Designing an antibody Fv against a Streptomyces DUF3846 protein

The starting design was an antibody Fv for which the model found no dependable placement on the target, a DUF3846 domain-containing protein from Streptomyces. All structures and effects described here were computed, not measured.

Target sequence: MPKTTTTTESYALLLRTDGTFELLDWPNGTHVHLNTLYKAIGCQNVAAVDITDKLTMWLDDEGLYNGSVVNRPATLLYAAHQPPHQLYYGHAVITGGTDRHGNTLGLTRDQVLELVEHHLMTLDIPIPAQRTN

Starting design: VH: DVQLQESGPSLVKPSQTLSLTCSVTGDSITSGYWSWIRKFPGNRLEYMGYVHYRGKTFYNPSLKSRISITRDTSKNQYYLDLNSVTTEDTATYYCANLLKGYWGQGTLVTVSA VL: DIVLTQSPATLSVTPGNSVSLSCRASQSVELFLHWYQQKSHESPRLLIKFNDEPVSGIPSRFSGSGSGTDFTLSINSVETEDFGMYFCQQSKSPVFTFGGGTKLEIK

This is the structural model for those sequences.
């Protein structure tokens, strides 16, 4: 078993609405990915939002309608890569991109470290009302 | 190839402001976050605060009323001002980028009458 | 603030022997725990990041392990150049904190 490679895609990152985060294992095998997302987000149906070709954000598909709160960290993460056009609600899970077979990849260690750096640096930044920067 | 270098006075009188400069070469301070850390006699390290690429700052609450971290991106430098110093502020001061593992060589500042 | 408690405070070792240095966090930092070495009159040097990933150029005798609240830096076959201070540092919480350090000295 290889140790400590930065190319191993073993993680997901849970960004909670309160600004806390949690490192998750991203299990091998596509049949368990939805259950991992359901448990982490606390929902029965998820929506995928492409942040980049290497980063996907997963949220409660019904978060706009079920009283979920704005996820400031997830909204700011999206805005760092794409023109902001909406707010995101509920807890969010960040995974890697999709392989050539359509499987959702986990995050590498380097991706986790970069995402957490961004998260910590933006804790005090207000959610943009419209695209500004 | 990345170098951080602290500069400023080595002796400061109580009640004055301690002012230090960190000069950065080999990387731009417009990316990531750039910190000040100090090491007291007895080897205790204290994280003082940072300025990040958008110019926002974070300060250790223990220093919040006395500390200011600023930058000049045209000179690729960032600065520490610590107001109203006492002898308890005697320490070696480092500039650093912790996530990238960059540290300056450190500068000892003694606060003494 | 997350308090990091390092033990022992001082560790005396004969070169060639192996040692383990402990860092315990007051609350979980998951894997966001890093190890530094600081020799006399030098700046801290990052050895291990993200619990167990050695920084490029660090000798293979250094390794990190642990998770959550309990972390260990291991030095297999200590060399004379290894003597100095070792600090752990957490980056889970924005007030980054350091442990009190372990002094590694020749026996």
């Amino acid at each position: 078993m290889p140790k400590t490679t930065t190319t191993t895609e073993s993680y997901a990152l849970l960004l909670r609405t309160d600004g806390t985060f949690e490192l998750l294992d991203w299990p091998n095998g596509t049949h368990v990915h939805l259950n991992t997302l359901y448990k982490a987000i606390g929902c029965q149906n998820v929506a995928a939002v492409d942040i980049t070709d290497k980063l996907t954000m997963w949220l409660d598909d019904e978060g706009l309608y079920n009283g979920s709160v704005v996820n400031r960290p997830a909204t700011l993460l999206y805005a760092a890569h794409q023109p902001p056009h909406q707010l995101y609600y509920g807890h969010a899970v960040i995974t890697g991109g999709t392989d050539r077979h359509g499987n959702t990849l986990g995050l590498t260690r380097d991706q986790v470290l970069e995402l957490v750096e961004h998260h910590l640096m933006t804790l005090d930044i207000p959610i943009p009302a419209q695209r500004t920067n | 190839d990345v170098q951080l270098q602290e500069s400023g006075p080595s002796l400061v009188k109580p009640s004055q402001t301690l002012s230090l400069t960190c000069s950065v070469t080999g990387d731009s301070i417009t990316s990531g976050y750039w910190s000040w850390i100090r090491k007291f006699p007895g080897n205790r390290l204290e994280y003082m605060g940072y300025v990040h690429y958008r110019g926002k700052t974070f300060y250790n609450p223990s220093l919040k009323s006395r500390i200011s971290i600023t930058r000049d991106t045209s000179k690729n430098q960032y600065y520490l001002d610590l107001n109203s110093v006492t002898t308890e502020d005697t320490a070696t001061y480092y500039c650093a980028n912790l996530l990238k593992g960059y540290w300056g060589q450190g500068t000892l500042v003694t606060v003494s009458a | 603030d997350i308090v990091l408690t390092q033990s022992p405070a001082t560790l005396s070792v004969t070169p060639g022997n192996s040692v383990s240095l402990s860092c315990r966090a007051s609350q979980s930092v998951e894997l966001f725990l890093h190890w530094y070495q600081q020799k006399s009159h030098e700046s801290p040097r990052l050895l291990i990041k993200f619990n167990d990933e050695p920084v490029s150029g660090i000798p293979s005798r250094f390794s990190g392990s642990g998770s959550g609240t309990d972390f260990t830096l291991s030095i297999n076959s200590v060399e004379t150049e290894d003597f100095g201070m070792y600090f752990c540092q957490q980056s889970k919480s924005p007030v980054f904190t350091f442990g009190g350090g372990t002094k590694l000295e020749i026996k």

Numbering runs sequentially along each chain rather than by an antibody scheme. Binder residues are marked VH or VL, and unmarked residues belong to the target. Each round was compared with the parent sequence, meaning the best design up to that point.

Round 1. VH K56S in CDR-H2 was combined with VL L31W and F32L in CDR-L1 and VL D52R in CDR-L2. None of the old residues had dependable contacts. The model said these changes weakened the interface. Moving aromatic bulk along CDR-L1 and reversing a charge left the Fv without a settled position, and the parent sequence was kept.

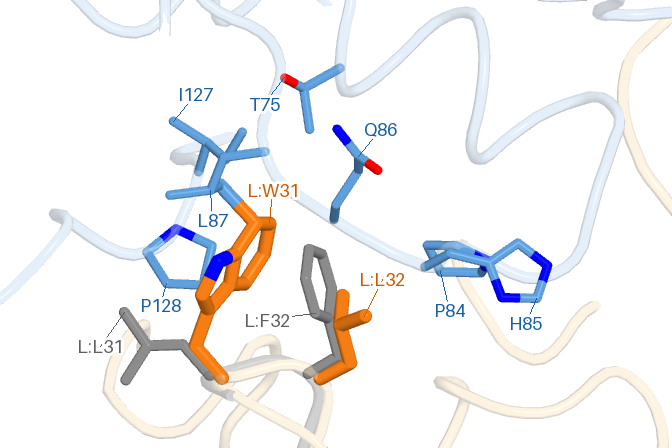
VL F32L and L31W near target His85, Gln86 and Leu87, with the old binder overlaid on the new pose; old side chains are gray, new ones orange and target residues blue. The close-ups each come from a single predicted structure, whose polar contacts are dashed; the text follows the consensus of the predictions, so the two can differ.

Round 2. VH Y33N, Y53F and L99F, one in each VH loop, came with VL L31I, again at positions with no known partners. For this variant, the interface was predicted to bind worse. Its placement remained uncertain, so no contact explained the loss, and it was dropped.

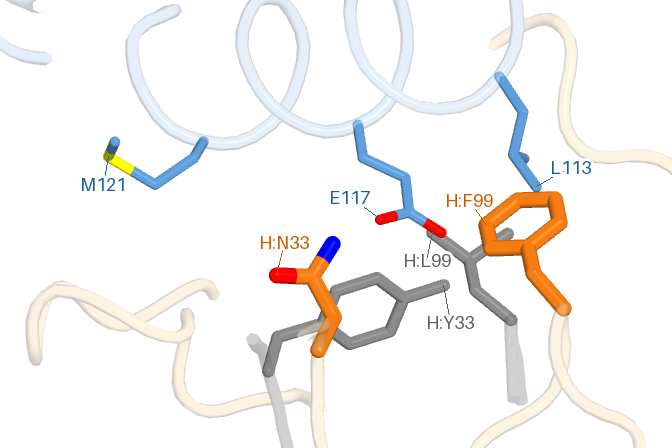
VH L99F and Y33N with target Leu113, Glu117 and Met121.

Round 3. VH H52N and VL D52N put neutral amides in place of an imidazole and a carboxylate, neither with an assignable contact. In their presence, predicted binding appeared diminished. Asparagine can donate and accept hydrogen bonds, but no reliable pose emerged to show any. The parent sequence stood.

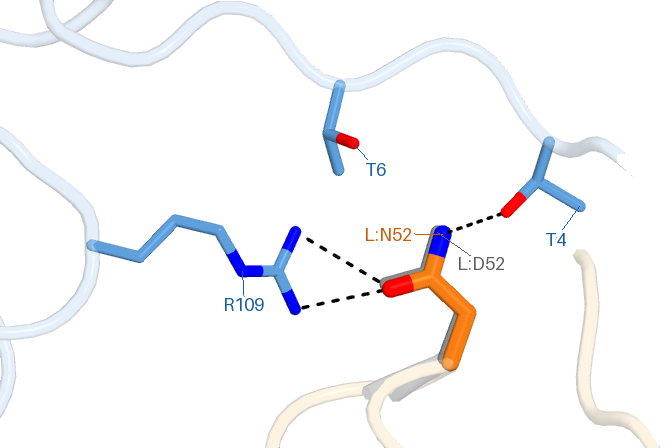
VL D52N with target Thr4, Thr6 and Arg109.

Round 4. VH Y33K traded a ring for a positive charge in CDR-H1, and VL E30W traded a negative charge for a ring in CDR-L1. The old residues had no established partners. Carrying both, the binder was impaired in predicted binding relative to the parent sequence. It still lacked a clear position and was discarded.

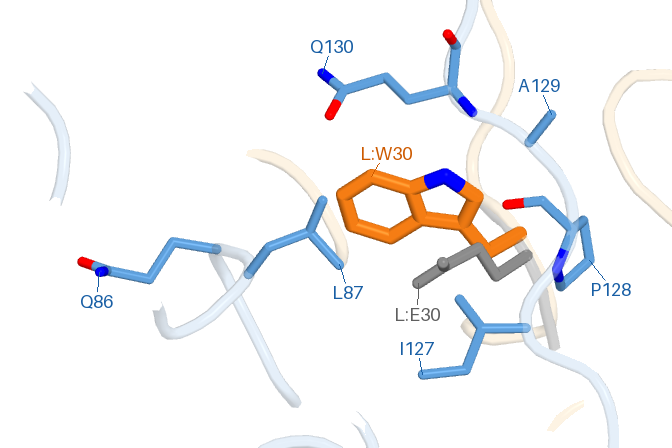
VL E30W near target Gln86, Leu87 and Ile127 to Gln130, with the old binder overlaid on the new pose.

Round 5. VH K56Y and L98F added aromatic rings, alongside VL D52T and V95P, all at sites without trustworthy contacts. In silico, the set was expected to lower affinity. The docking stayed too uncertain to suggest why, and the starting design remained the parent sequence.

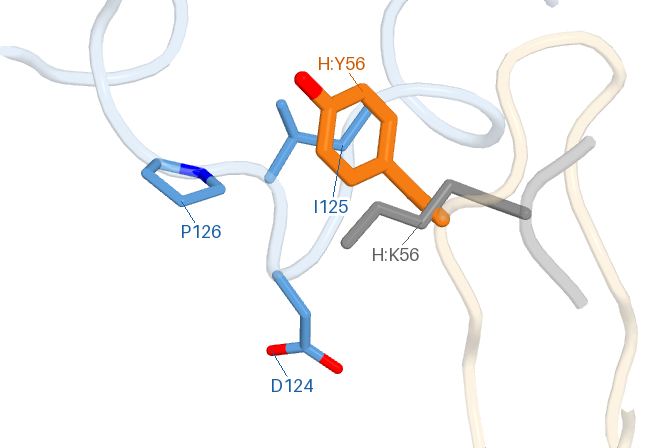
VH K56Y with target Asp124, Ile125 and Pro126.

Round 6. VH K56G removed a long charged side chain, and VL P94I replaced a proline in CDR-L3. Neither old residue had a defined partner. By prediction, the variant probably bound more strongly, and it became the parent sequence. The Fv now had a credible pose, with VL Ile94 against Leu120 and Leu123 and VH Gly56 just grazing Asp124. A branched hydrocarbon suits two leucines, and glycine may have freed CDR-H2, but their contributions could not be separated.

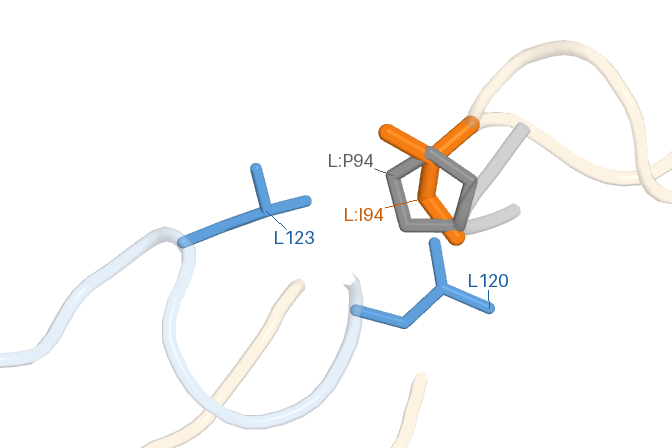
VL P94I with target Leu120 and Leu123.

Round 7. The changes were VH Y33D and R54H with VL F32D and F50M. VH Tyr33 had rested on Glu117, Leu120 and Met121, while VH Arg54 brushed Ile125. VL Phe32 had contacted Phe21, Leu23, Val112 and Val116, and VL Phe50 had covered Tyr11, Leu23, Arg109, Val112 and Leu113. The model said the set greatly weakened the interface, and it was rejected. The defined pose was gone, plausibly because three rings had been removed from a largely hydrophobic surface and two replaced by carboxylates, which are costly to bury.

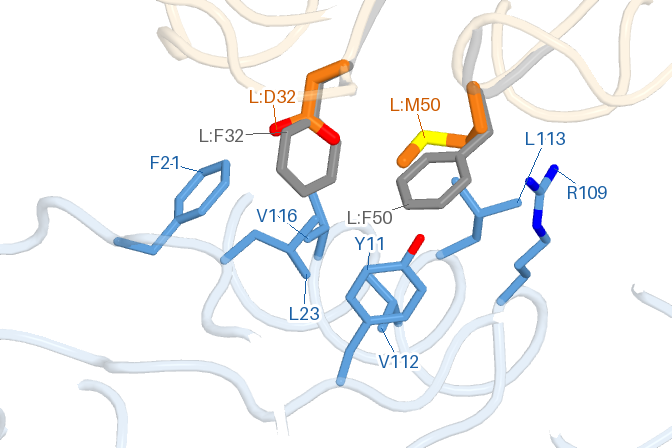
VL F50M and F32D near target Tyr11, Phe21, Leu23, Val112 and Val116, with the variant overlaid on the earlier pose.

Round 8. VH H52N and Y53F were combined with VL D52N and S91A. VH His52 had packed against and hydrogen-bonded to Asp124 and Met121, the latter through its backbone. VH Tyr53 had leaned on Met121, VL Asp52 had a salt bridge to Arg109, and VL Ser91 skimmed Phe21. For this variant, the interface was predicted to bind far better, and all four changes were carried forward. VH Asn52 kept both hydrogen bonds, VH Phe53 lay on Thr122, VL Asn52 hydrogen-bonded to Arg109, and VL Ala91 lightly met Val116 and Leu120. VH Tyr50 gained packing and a backbone hydrogen bond with Met121, and VH Arg54 gained a salt bridge to Asp124, although VL Phe32 lost touch with Leu23. CDR-H2 may have seated better as a whole. The same two asparagines had fared worse in round 3, so their value apparently depended on the surrounding sequence.

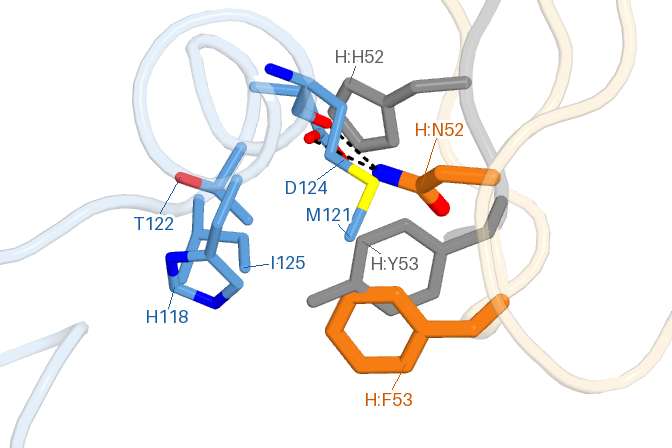
VH H52N and Y53F with target His118, Met121, Thr122, Asp124 and Ile125.

Round 9. VH T30S, G32M and R54G came with VL V95A. VH Arg54 had paired with Asp124 and packed on Ile125, VH Gly32 had grazed Met121, and the other two had no lasting contacts. In the presence of these changes, predicted binding appeared enhanced, giving a new parent sequence. None of the new residues touched the target consistently, so the contacts did not explain the gain. The salt bridge was evidently dispensable in this combination.

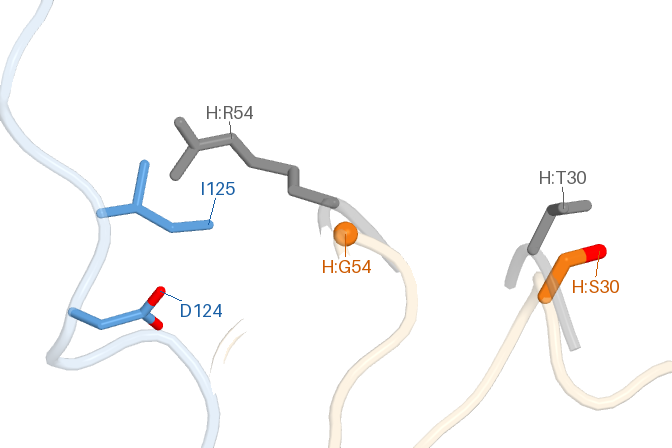
VH R54G and T30S with target Asp124 and Ile125.

Round 10. VH F53R replaced the ring on Thr122, and VL A91G removed the methyl group beside Val116 and Leu120. Carrying both, the binder was severely impaired in predicted binding, and the parent sequence was retained. Neither new residue held a contact, and VH Asn52 lost its hydrogen bond to Asp124. Losing nonpolar packing in both chains may have loosened the fit.

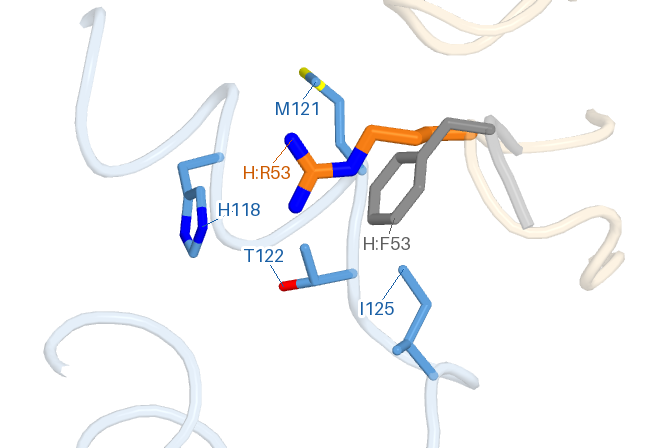
VH F53R near target His118, Met121, Thr122 and Ile125, with the old binder overlaid on the new pose.

Round 11. VL F32W enlarged the ring lying on Phe21, Leu23, Val112 and Val116, while VL A91D altered the small residue near Val116 and Leu120. In silico, the pair was expected to lower affinity sharply, and it was set aside. No reliable placement survived. The indole may have been too large, or the carboxylate unwelcome beside hydrophobic side chains.

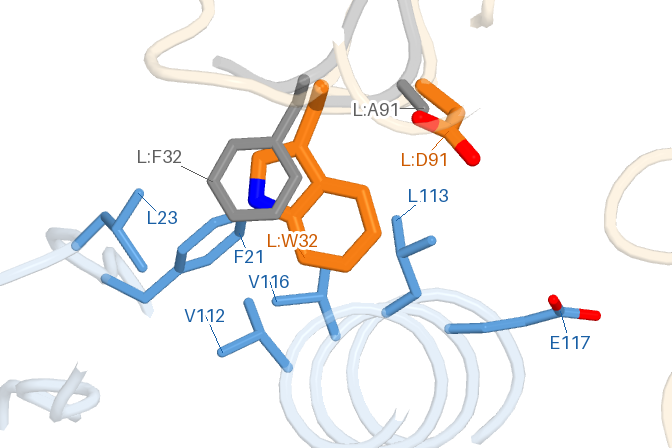
VL F32W and A91D near target Phe21, Leu23, Val112 and Val116, with the variant overlaid on the earlier pose.

Round 12. VH N52H and L99I were joined by VL E30L and N52H. VH Asn52 had hydrogen-bonded to Asp124 and the Met121 backbone, VH Leu99 had touched Glu117, and VL Asn52 had bonded to Arg109. VL Glu30 had packed on Leu23 and the like-charged Glu22, and hydrogen-bonded to the Leu23 backbone. By prediction, the variant probably bound far less strongly, and it was dropped. The pose became uncertain, perhaps because several hydrogen bonds were disturbed together. VH His52 had supported a pose earlier, so it could not simply be blamed.

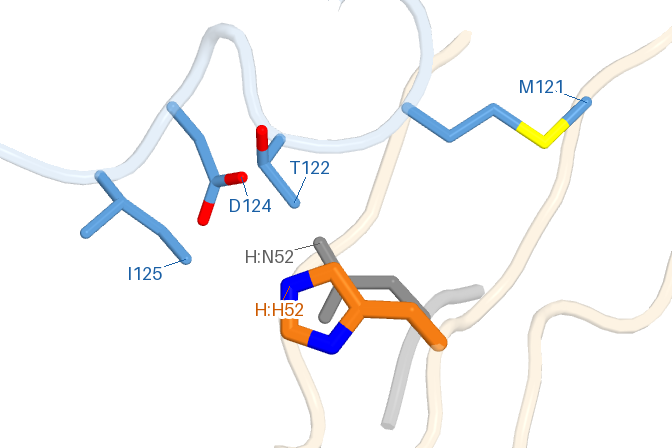
VH N52H near target Met121, Thr122, Asp124 and Ile125, with the variant overlaid on the earlier pose.

Round 13. The changes were VL H34M, K49M, N52D and K92L. VL His34 had grazed Leu113, and framework residue VL Lys49 had packed there while forming a salt bridge to Asp110. VL Asn52 had bonded to Arg109, and VL Lys92 had lain on Phe21 and hydrogen-bonded to its backbone. The model said the set greatly weakened the interface, so the parent sequence stayed. The Fv lost its clear position. Since VL Asp52 had previously paired with Arg109, removal of the lysines seemed a likelier cause, though this was not isolated.

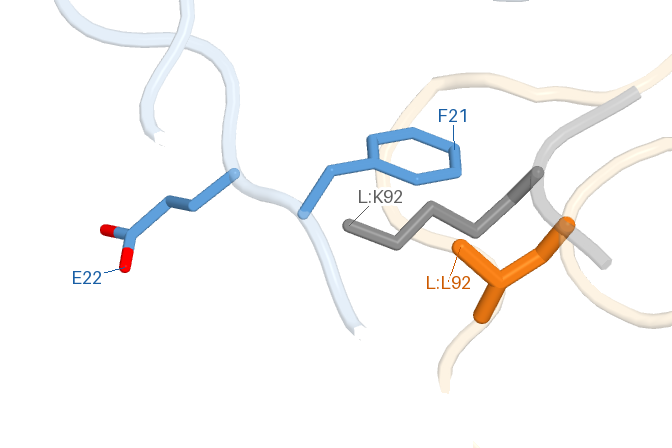
VL K92L with target Phe21 and Glu22.

Round 14. VH L99P replaced the CDR-H3 leucine on Glu117, and VL N52T replaced the amide bonded to Arg109. For this variant, the interface was predicted to bind far worse, and it was not kept. The pose shifted and neither new residue made a stable contact. VH Asn52 also lost its bond to Asp124, and VL Phe96 left Met121. Proline may have distorted the loop, or threonine may have been too short to reach Arg109.

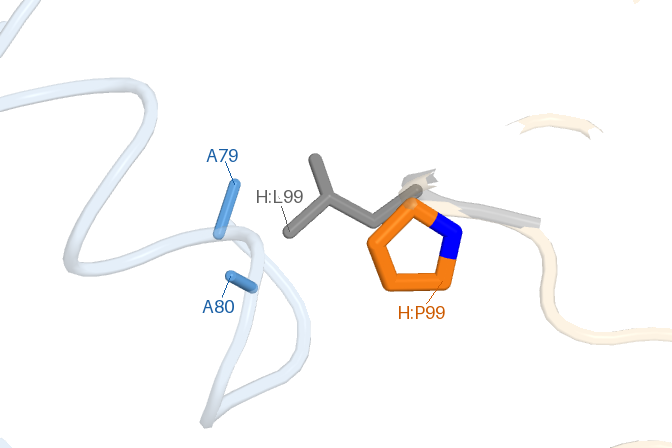
VH L99P near target Ala79 and Ala80, with the old binder overlaid on the new pose.

The best design came from round 9. It carried VH T30S, G32M, H52N, Y53F, R54G and K56G with VL D52N, S91A, P94I and V95A. Its predicted binding was far better than at the start, though the modelled interface was only moderately certain.

Final design: VH: DVQLQESGPSLVKPSQTLSLTCSVTGDSISSMYWSWIRKFPGNRLEYMGYVNFGGGTFYNPSLKSRISITRDTSKNQYYLDLNSVTTEDTATYYCANLLKGYWGQGTLVTVSA VL: DIVLTQSPATLSVTPGNSVSLSCRASQSVELFLHWYQQKSHESPRLLIKFNNEPVSGIPSRFSGSGSGTDFTLSINSVETEDFGMYFCQQAKSIAFTFGGGTKLEIK

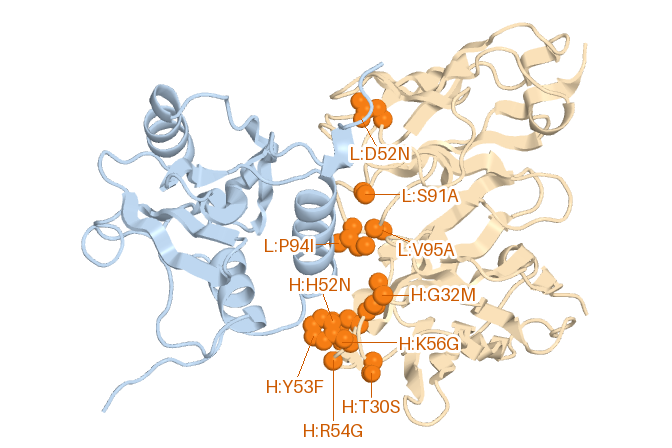
The whole final complex, with the target pale blue, the binder pale orange and side chains that differ from the start as orange spheres.

The predictions favored aromatic and aliphatic cover for the hydrophobic face formed by the target's helix from Arg109 to Met121 and its strand residues Tyr11, Phe21 and Leu23. VL Leu31, Phe32 and Phe50 covered the strand side, with the two rings reaching onto the helix. VH Tyr33, Tyr50, Phe53 and Leu99 and VL Phe96 covered the stretch from Glu117 to Thr122. Small, nonpolar alanine suited VL 91. VL Ile94 arrived with the first credible pose, but was not among the main final contacts.

Around this core, the predictions favored matched polar partners. VH Asn52 met Asp124 and the Met121 backbone, VH Tyr50 met the Leu120 and Met121 backbone, and VL Asn52 met Arg109. VL Lys49 paired with Asp110, while VL Lys92 and Glu30 bonded to the backbone of Phe21 and Leu23. VH 54 and 56 needed no side chain. The predictions disfavored putting charges on the hydrophobic face, replacing its covering rings, and stripping the polar contacts retained in the final design. Every round combined several changes, so these preferences remain inferences about groups of residues.